# Fitting an antibody Fv to a DUF4279 domain

The chemical problem at this site was one of mixed character. Greasy side chains lay among charged ones, across helices, strands and loops, so a binder had to cover nonpolar surface without stranding a charge. The target was a DUF4279 domain-containing protein from Bacteroidota, possibly just one domain of it. All structures and effects described here came from computational prediction, and real binding may differ.

Target sequence: MKYQNLYIDFEPSWETYNKVTEIIGRIPQKHEKSEFDETNEPSTWWLQLLEDEENDIYVDFINVFMDLLEPKFDKLKNIGIEKENILIWLVYEYEQQCALGFNPKELERLGKNGIALNIDCHERRK

Starting Fv: VH: EVQLQQSGPELVKPGASVKISCKASGYTFVLLLKNWVKQSHGKSLEWIGDILTDDGIASYNQKFKARATLTVDKSSSTAYMELRSLTSEDSAVYYCVKIIFKSEEYELEAVWGTGTTVTVSS VL: DIVMTQSPASLAVSLGQRATISCRASKSLSYFSYIYLHWYQQKPGQPPKLLIYLVSNRASGVPVRFSGSGSGTDFTLNIHPVEEEDVATYYCQHDSSDSWTFGSGTKLEIK

This is the structural model for those sequences.
């Protein structure tokens, strides 16, 4: 089972959250409260690619997220969002083996734009 | 409350152009995506394109890309849609639409313009 | 390009009964964990009005008798109980990252 998340992190602010929504042009995943955070203001805006019970999530997630981000970097920067605040995650819960491959052009696209790919590959528990 | 007021009905000849306005009121917009939609008589809705108010960058449905031009005037909060080389198939009601996401309530609103009837007659 | 097919094209329902309207996408809409499929109501002589967003969420002021469901390619709008004010055409709509696609519409009439 694979999950792909885009996170955009910022100082807690509904104003910044709303501006990111307008710039990206997508309704984000619902803001989740932390049991350790006493503020009501979000510090993260995020999207998730659909969890596929068939394990057929295509590795094209890099292009999906970069298509959303690439035309928007300057606008994001104008509201204080630097590329270091933008995180792409692949979470792979494997049953037998964790085998991953990436298209060289996708990796080049990330590198040219200064966007990191983060991977959490762990064995599924019973 | 947000309202979108469109320009009035247009009666035009084949081959002509029409330019429709859509003015927002109700509160200040900073970054506003405005969509344009066509509805032919008793038929479904077709998306024409959208435009960001901030930078004036537009995207188009391929069916309309050669004949449609979307523009904005930031100072008046007014968006425009121009459609060129009109035929009888362009006779329709045209809408501007703004989607508003209320993130604290996690609620979506859609504000539709008043509609502009375009009639192309020989 | 995604094609949205609605059925039926029209239906007549007695007051107080259930109306069921289907929307089928030519490709799965389950791309993000949220499905960007919405329902609009259009009464004669009026612009469309948002009814349901993200498959199943009622827009503000929409009565609980309207409900939406579905996943993948198959989505449903239910109206129960049907009231006289529900005479309208109903459209499904998908909002992709770069375009909008509407269904063909379903006219609801009272028997």
């Amino acid at each position: 089972m694979k999950y792909q998340n885009l996170y955009i992190d910022f100082e807690p602010s509904w104003e910044t959250y709303n501006k990111v929504t307008e710039i990206i042009g997508r309704i984000p995943q619902k803001h989740e409260k932390s049991e350790f955070d006493e503020t009501n203001e979000p510090s993260t805006w995020w999207l998730q690619l659909l969890e596929d019970e068939e394990n057929d999530i295509y590795v094209d997630f890099i292009n999906v997220f970069m298509d959303l981000l690439e035309p928007k970097f300057d606008k994001l920067k104008n509201i204080g969002i630097e590329k270091e605040n933008i995180l792409i995650w692949l979470v792979y819960e494997y049953e037998q083996q964790c085998a991953l491959g990436f298209n060289p052009k996708e990796l080049e696209r990330l590198g040219k734009n200064g966007i990191a790919l983060n991977i959490d590959c762990h064995e599924r528990r019973k | 409350e947000v309202q979108l007021q469109q320009s009035g009905p247009e009666l035009v000849k084949p081959g002509a152009s029409v330019k429709i306005s859509c003015k927002a009121s109700g509160y200040t917009f900073v970054l506003l995506l405005k969509n344009w939609v066509k509805q032919s008589h008793g038929k479904s809705l077709e998306w024409i394109g959208d435009i960001l108010t901030d930078d004036g960058i537009a995207s188009y449905n391929q069916k309309f890309k050669a004949r449609a031009t979307l523009t904005v005037d930031k100072s008046s909060s007014t968006a425009y849609m121009e459609l060129r080389s009109l035929t009888s198939e362009d006779s329709a009601v045209y809408y501007c639409v703004k989607i508003i996401f209320k993130s604290e309530e996690y609620e979506l609103e859609a504000v539709w313009g008043t509609g502009t009837t375009v009639t192309v007659s020989s | 390009d995604i094609v949205m097919t609605q059925s039926p094209a029209s239906l007549a329902v007695s007051l107080g009964q259930r109306a069921t309207i289907s929307c089928r996408a030519s490709k799965s809409l389950s791309y993000f964990s949220y499905i960007y499929l919405h329902w609009y109501q259009q009464k004669p002589g009026q612009p469309p009005k948002l009814l349901i967003y993200l498959v199943s969420n009622r827009a503000s002021g929409v009565p609980v008798r309207f409900s939406g469901s579905g996943s993948g390619t198959d989505f449903t709008l239910n109206i129960h109980p049907v009231e006289e004010e529900d005479v309208a055409t109903y459209y499904c709509q998908h909002d992709s990252s770069d375009s909008w696609t509407f269904g063909s519409g379903t006219k609801l009439e009272i028997k």

Binder residues are marked HC for heavy chain or LC for light chain, and unmarked residues belong to the target. Numbering is sequential along each chain.

At the outset, CDR-H3 lay across Trp14, Tyr17, Thr21 and the loop around Ile27. CDR-L1 reached that loop and the stretch from Leu47 to Leu50, while HC Asp55 formed a salt bridge with Lys75. Each new design was built on, and compared with, the best so far, which I call the working design.

## 1. HC L52I + LC S96N

Incorporating HC L52I + LC S96N was not predicted to alter affinity. In CDR-H2, HC Leu52 had grazed Lys72 and Lys75, and isoleucine grazed only Lys75. In CDR-L3, LC residue 96 just brushed Arg26 as either serine or asparagine. Such marginal contacts presumably left little to gain or lose, and the starting Fv remained the working design.

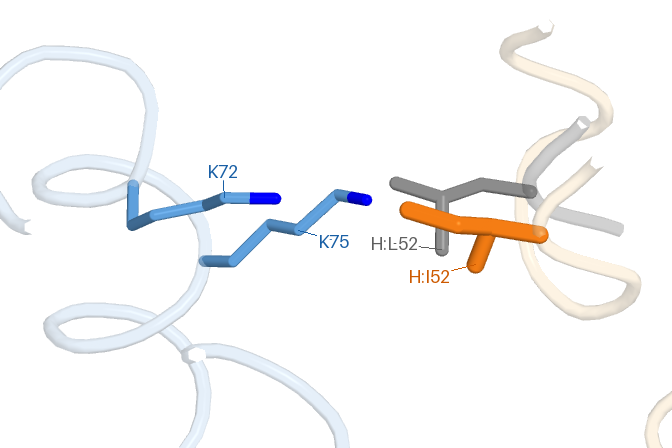
HC L52I is shown near Lys72 and Lys75, with the old side chain in gray, the new one in orange and target residues in blue. These views use one predicted model apiece and draw its polar contacts as dashes; the text follows the consensus of the predictions, so the two can differ.

## 2. LC S33T

Basically, LC S33T left predicted binding where it was. This CDR-L1 residue kept its backbone-to-backbone hydrogen bond with Gln48. Threonine added a hydrogen bond to that same backbone and packed against Gln29 instead of Gln48. The rearrangement brought no evident advantage, so serine stayed.

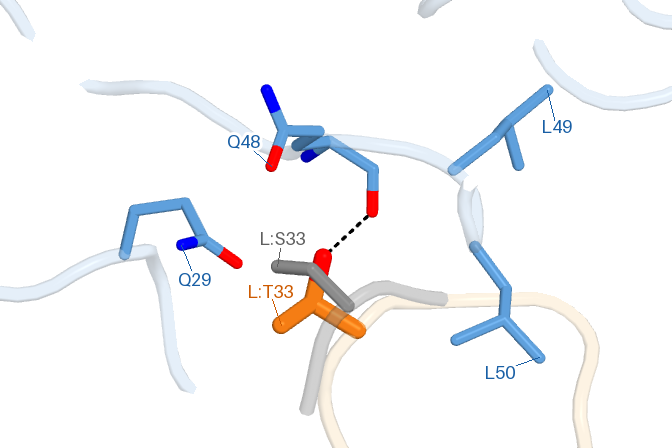
LC S33T is shown with Gln29, Gln48, Leu49 and Leu50.

## 3. HC L31V + HC F101G

HC L31V + HC F101G seemed to diminish predicted affinity. In CDR-H3, HC Phe101 had covered Thr21, Ile27 and Pro28, whereas glycine merely brushed Asn18. In CDR-H1, valine lost the faint touch of HC Leu31 on Glu22. Removing the ring, and loosening the loop, was the likelier cause, although neither substitution was tested alone. Both were dropped.

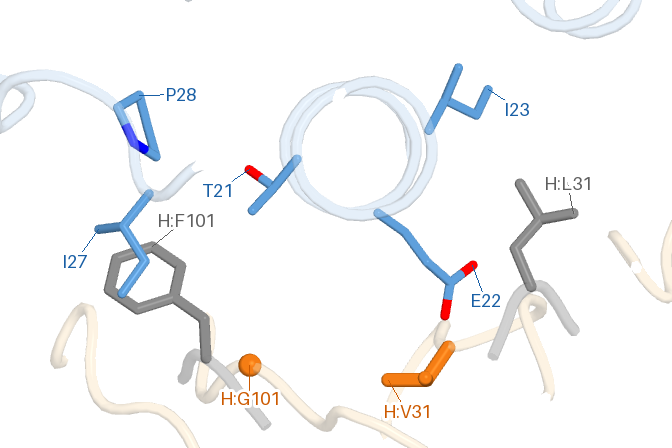
HC L31V + HC F101G is shown with Thr21, Glu22, Ile23, Ile27 and Pro28.

## 4. HC L32F + HC S103I

Incorporating HC L32F + HC S103I was expected to boost affinity, and this became the working design. HC Leu32 in CDR-H1 had hardly reached Glu22, but phenylalanine packed against Lys19, Glu22, Ile23 and Ile79. The stems of lysine and glutamate are hydrocarbon, so they can join isoleucines in cradling a ring. In CDR-H3, HC Ser103 had contacted Trp14 and Tyr17 and hydrogen-bonded to Asn18. Isoleucine traded that for nonpolar packing on Tyr17, Thr21 and Pro28.

The whole pose also moved. HC Asp50 replaced HC Asp55 as the partner of Lys75, HC Asp54 paired with Lys19, and the HC Leu33 backbone hydrogen-bonded to Glu22, while HC Phe101 left Ile27. With so much changing, neither substitution could claim the gain alone.

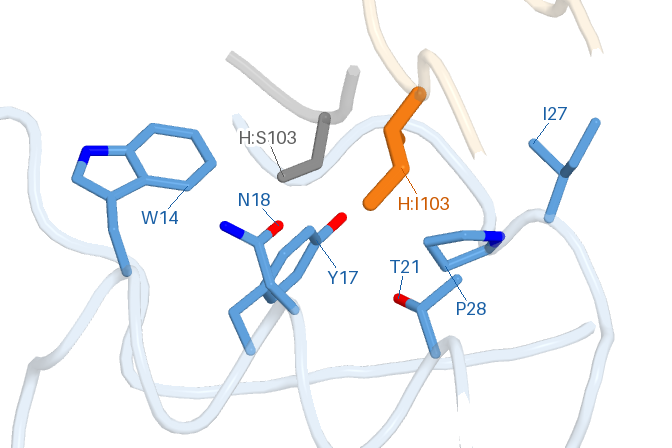
HC S103I is shown with Trp14, Tyr17, Asn18, Thr21, Ile27 and Pro28.

## 5. HC L52F

Basically, HC L52F pushed predicted binding downward. HC Leu52 had rested on Lys75, and the larger ring reached Lys19 and Ile23 as well. But HC Phe32 lost Ile23, and HC Phe101 lost Glu22. The new ring apparently competed for surface that was already covered, so leucine stayed.

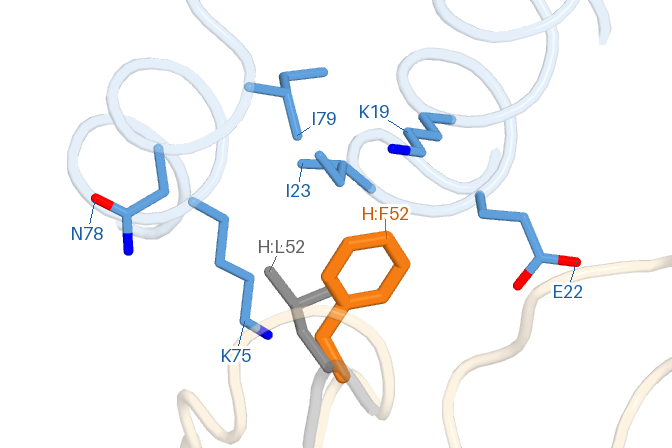
HC L52F is shown with Lys19, Glu22, Ile23, Lys75, Asn78 and Ile79.

## 6. HC L31D

HC L31D seemed to enhance predicted affinity, and it joined the working design. Neither leucine nor aspartate made a lasting contact with the target from this CDR-H1 position, so contacts did not explain the gain. Aspartate may simply have suited a water-facing position better.

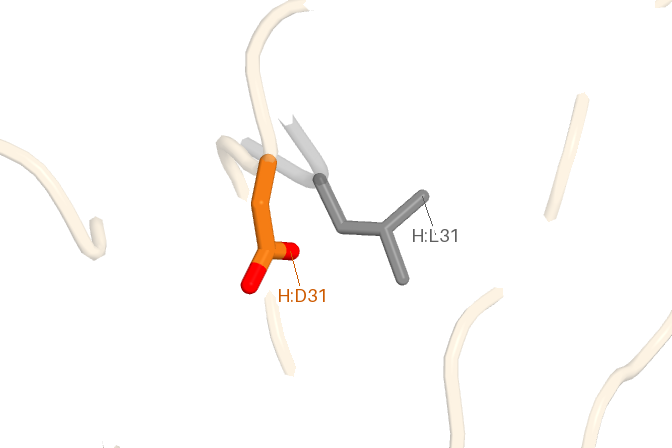
HC L31D is shown with no target residue close enough to draw.

## 7. HC I103P + HC Y106D

Incorporating HC I103P + HC Y106D was predicted to reduce affinity sharply. Proline kept Tyr17 and reached Trp14, but gave up Thr21 and Pro28. Further along CDR-H3, aspartate exchanged the packing of HC Tyr106 on Ile27 for a salt bridge with Lys30. HC Glu104 gained Trp14 and LC Ser33 bonded to Gln29, while LC Ser97 lost its hydrogen bond to the Ile24 backbone. The new contacts probably could not repay the lost packing, and proline may have distorted the loop. The pair was discarded.

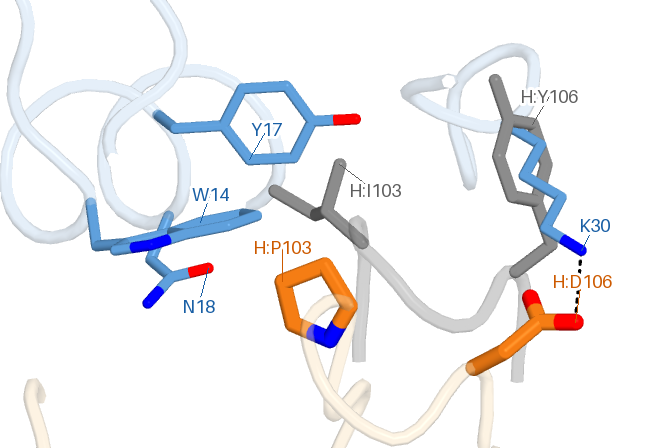
HC I103P + HC Y106D is shown with Trp14, Tyr17, Asn18 and Lys30, with the old binder laid onto the new pose.

## 8. LC F32L

Basically, LC F32L moved predicted binding neither way. LC Phe32 in CDR-L1 had occupied a hydrophobic patch of Leu47, Leu49, Val64, Phe65 and Leu68. Leucine packed only on Arg26 and Leu49. The contacts did not explain why that retreat cost so little, and phenylalanine was retained.

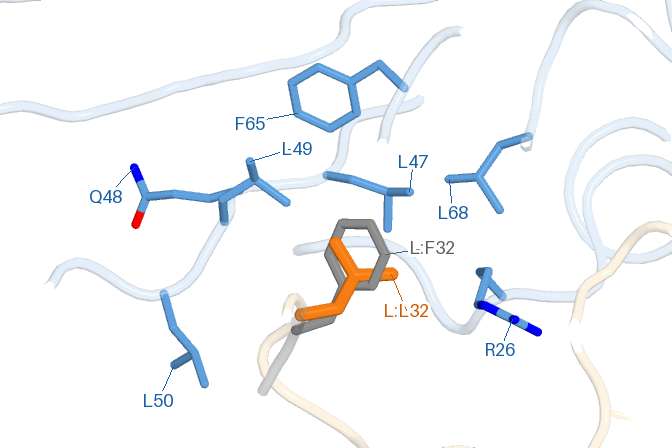
LC F32L is shown with Arg26, Leu47, Gln48, Leu49, Leu50, Phe65 and Leu68.

## 9. HC F32H + HC L33R

HC F32H + HC L33R seemed to diminish predicted affinity greatly and was not kept. The more polar histidine held only Glu22, abandoning Lys19, Ile23 and Ile79. HC Leu33 had packed on Glu22 and bonded to it through its own backbone. Arginine instead bonded to the backbones of Glu22 and Ile23, but brought a positive charge close to Lys75. CDR-H2 also lost contacts with Asp74 and Asn78, despite gains elsewhere at Ile27 and Gln29. Lost burial and charge repulsion could both have contributed.

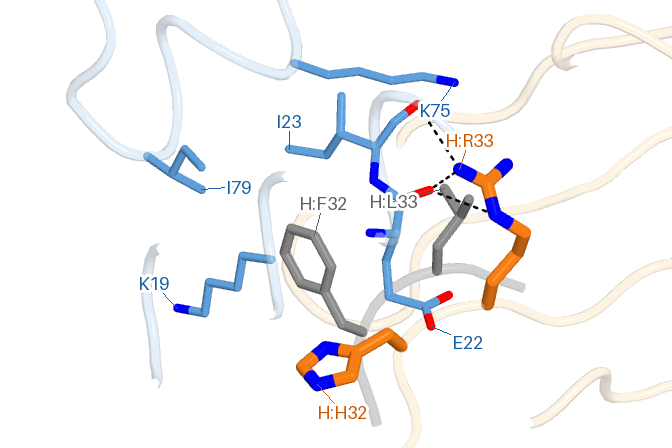
HC F32H + HC L33R is shown with Lys19, Glu22, Ile23, Lys75 and Ile79.

## 10. HC Y106K + LC Y31K

Incorporating HC Y106K + LC Y31K was not expected to change affinity, and the working design stood. HC Lys106 only skimmed Ile27, where tyrosine had packed. In CDR-L1, LC Lys31 lost Val64 but preserved the backbone-to-backbone hydrogen bond with Leu50, and LC Ser33 gained a bond to Gln29. Both rings therefore looked dispensable, which hinted that losing HC Tyr106 packing had not by itself sunk design 7.

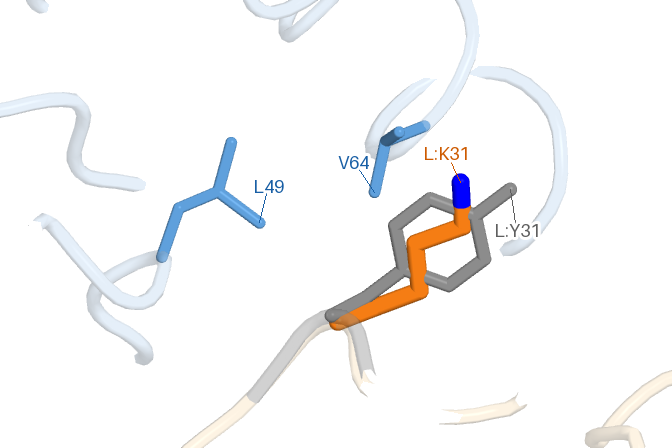
LC Y31K is shown with Leu49 and Val64.

## 11. HC L33I + HC L52F

Basically, HC L33I + HC L52F lowered predicted binding. Isoleucine still packed on Glu22 but lost the backbone hydrogen bond. HC Phe52 kept Lys75 and exchanged Asn78 for Ile23, while HC Phe32 lost Ile23 and Ile79, and HC Ile57 lost Asp74. HC Phe101 and LC Tyr36 gained packing on Ile27, evidently not enough. The apparent crowding echoed design 5, and neither substitution went forward.

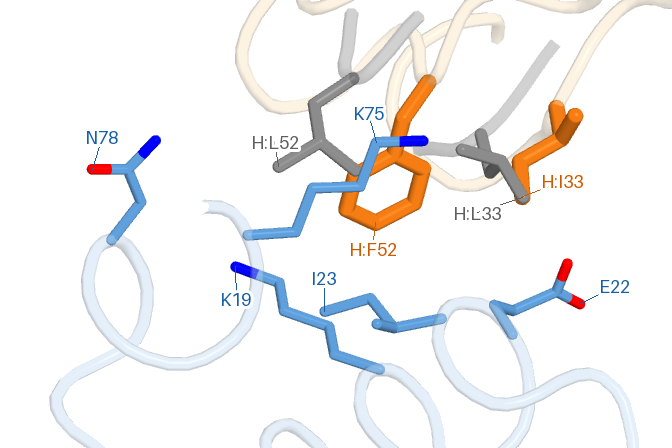
HC L33I + HC L52F is shown with Lys19, Glu22, Ile23, Lys75 and Asn78.

## 12. HC F101Y + HC L108I

HC F101Y + HC L108I seemed to raise predicted affinity, and both entered the working design. Tyrosine covered Thr21, Glu22 and Gly25 just as phenylalanine had. HC Leu108, also in CDR-H3, had no stable contact by this stage, whereas isoleucine packed against Ile27. That hydrophobic contact was the visible difference, though the added hydroxyl may also have suited a partly polar surface.

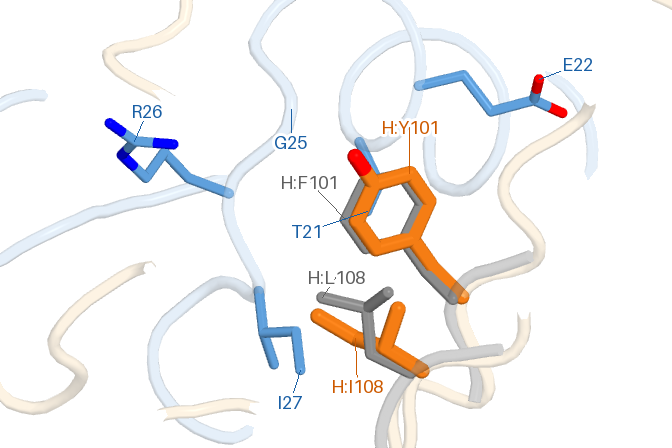
HC F101Y + HC L108I is shown with Thr21, Glu22, Gly25, Arg26 and Ile27.

## 13. HC D55G + LC F32L

Incorporating HC D55G + LC F32L was predicted to leave affinity about the same, so neither was adopted. Glycine gave up the packing and hydrogen bond of HC Asp55 with Asn78, but the HC Asp54 backbone bonded to Asn78, perhaps compensating. LC Leu32 left the hydrophobic patch and only brushed Leu50. Once again, losing that ring carried no clear penalty.

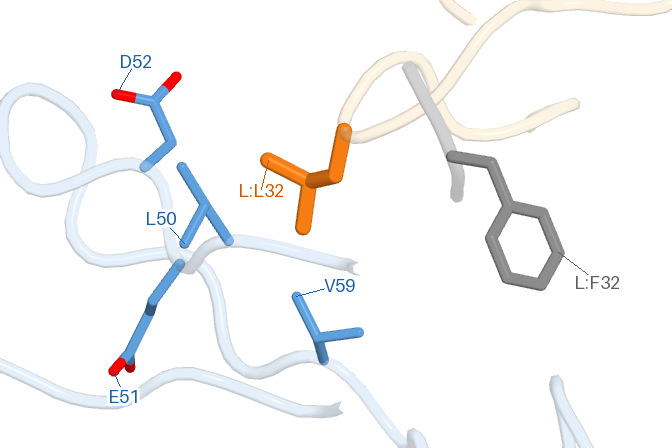
LC F32L is shown with Leu50, Glu51, Asp52 and Val59, with the old binder laid onto the new pose.

## 14. LC S33A

Basically, LC S33A made no difference to predicted binding. By now LC Ser33 only skirted Gln29, Gln48 and Leu50, and alanine skirted just Leu50. The hydroxyl appeared to be doing little, and the working design was unchanged.

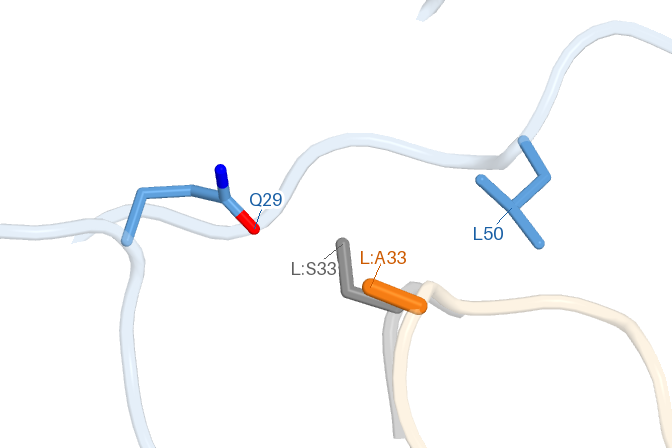
LC S33A is shown with Gln29 and Leu50.

## 15. HC V30Y + HC F32E

HC V30Y + HC F32E seemed to weaken predicted affinity and was set aside. In CDR-H1, tyrosine lost the light touch of HC Val30 on Glu22. Glutamate gave up the packing of HC Phe32 on Lys19, Glu22, Ile23 and Ile79, and only grazed Glu22, a fellow acid. HC Asp31 reached Lys19 and HC Leu52 moved from Asn78 to Ile23, but these were probably poor replacements for the ring.

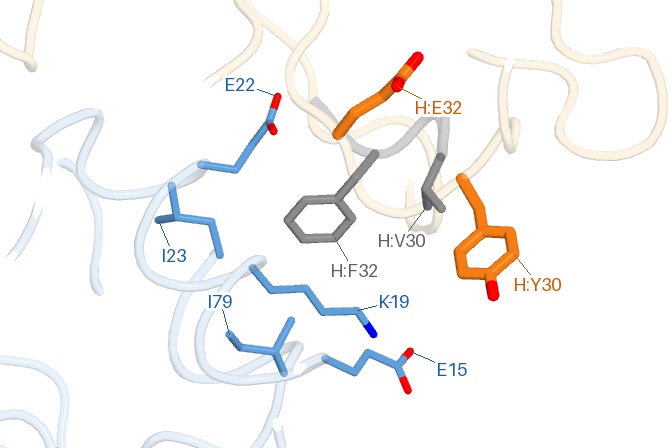
HC V30Y + HC F32E is shown with Glu15, Lys19, Glu22, Ile23 and Ile79.

## 16. HC V30S + LC F32Y

Incorporating HC V30S + LC F32Y was not predicted to shift affinity. Serine, like HC Val30, only brushed Glu22. LC Tyr32 kept Leu47, Leu49, Val64 and Leu68, exchanging Phe65 for Arg26. The patch apparently accepted either ring, and the working design stayed as it was.

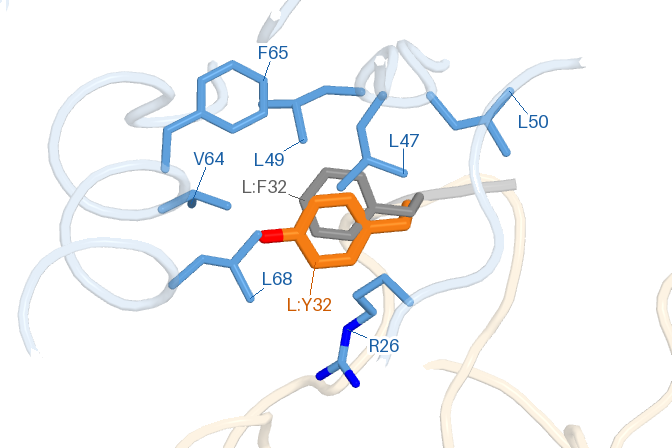
HC V30S + LC F32Y is shown with Arg26, Leu47, Leu49, Leu50, Val64, Phe65 and Leu68.

## What the target asked for

The best overall was design 12, carrying HC L31D + L32F + F101Y + S103I + L108I. It was predicted to bind far better than the starting Fv, with a confidently modelled interface.

Final Fv: VH: EVQLQQSGPELVKPGASVKISCKASGYTFVDFLKNWVKQSHGKSLEWIGDILTDDGIASYNQKFKARATLTVDKSSSTAYMELRSLTSEDSAVYYCVKIIYKIEEYEIEAVWGTGTTVTVSS VL: DIVMTQSPASLAVSLGQRATISCRASKSLSYFSYIYLHWYQQKPGQPPKLLIYLVSNRASGVPVRFSGSGSGTDFTLNIHPVEEEDVATYYCQHDSSDSWTFGSGTKLEIK

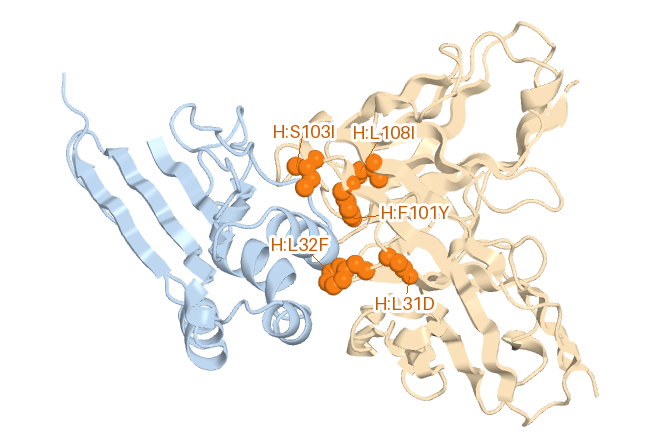
The whole final complex is shown with the target in pale blue, the binder in pale orange and the side chains that differ from the start as orange spheres.

The predictions favored nonpolar packing by the heavy chain: phenylalanine at HC 32 against Lys19, Glu22, Ile23 and Ile79, an aromatic ring at HC 101 over Thr21, and isoleucines at HC 103 and HC 108 against Tyr17, Pro28 and Ile27. These preferences were inferred from paired substitutions. Aspartate at HC 31 helped alone, without a steady contact.

Complementary charges framed that packing, with HC Asp50 facing Lys75, HC Lys98 facing Glu22 and LC Asp95 facing Arg26. Backbone hydrogen bonds tied HC Leu33 to Glu22 and LC Tyr31 to Leu50. The light chain was forgiving at positions 31 to 33, even where it covered a hydrophobic patch.

The predictions argued against phenylalanine at HC 52, where an aliphatic side chain left room for HC Phe32. They also disfavored designs with a polar residue at HC 32, arginine at HC 33 near Lys75, glycine at HC 101 or proline at HC 103. Above all, they favored additions that left the neighbors' packing on the Lys19 to Ile23 helix intact.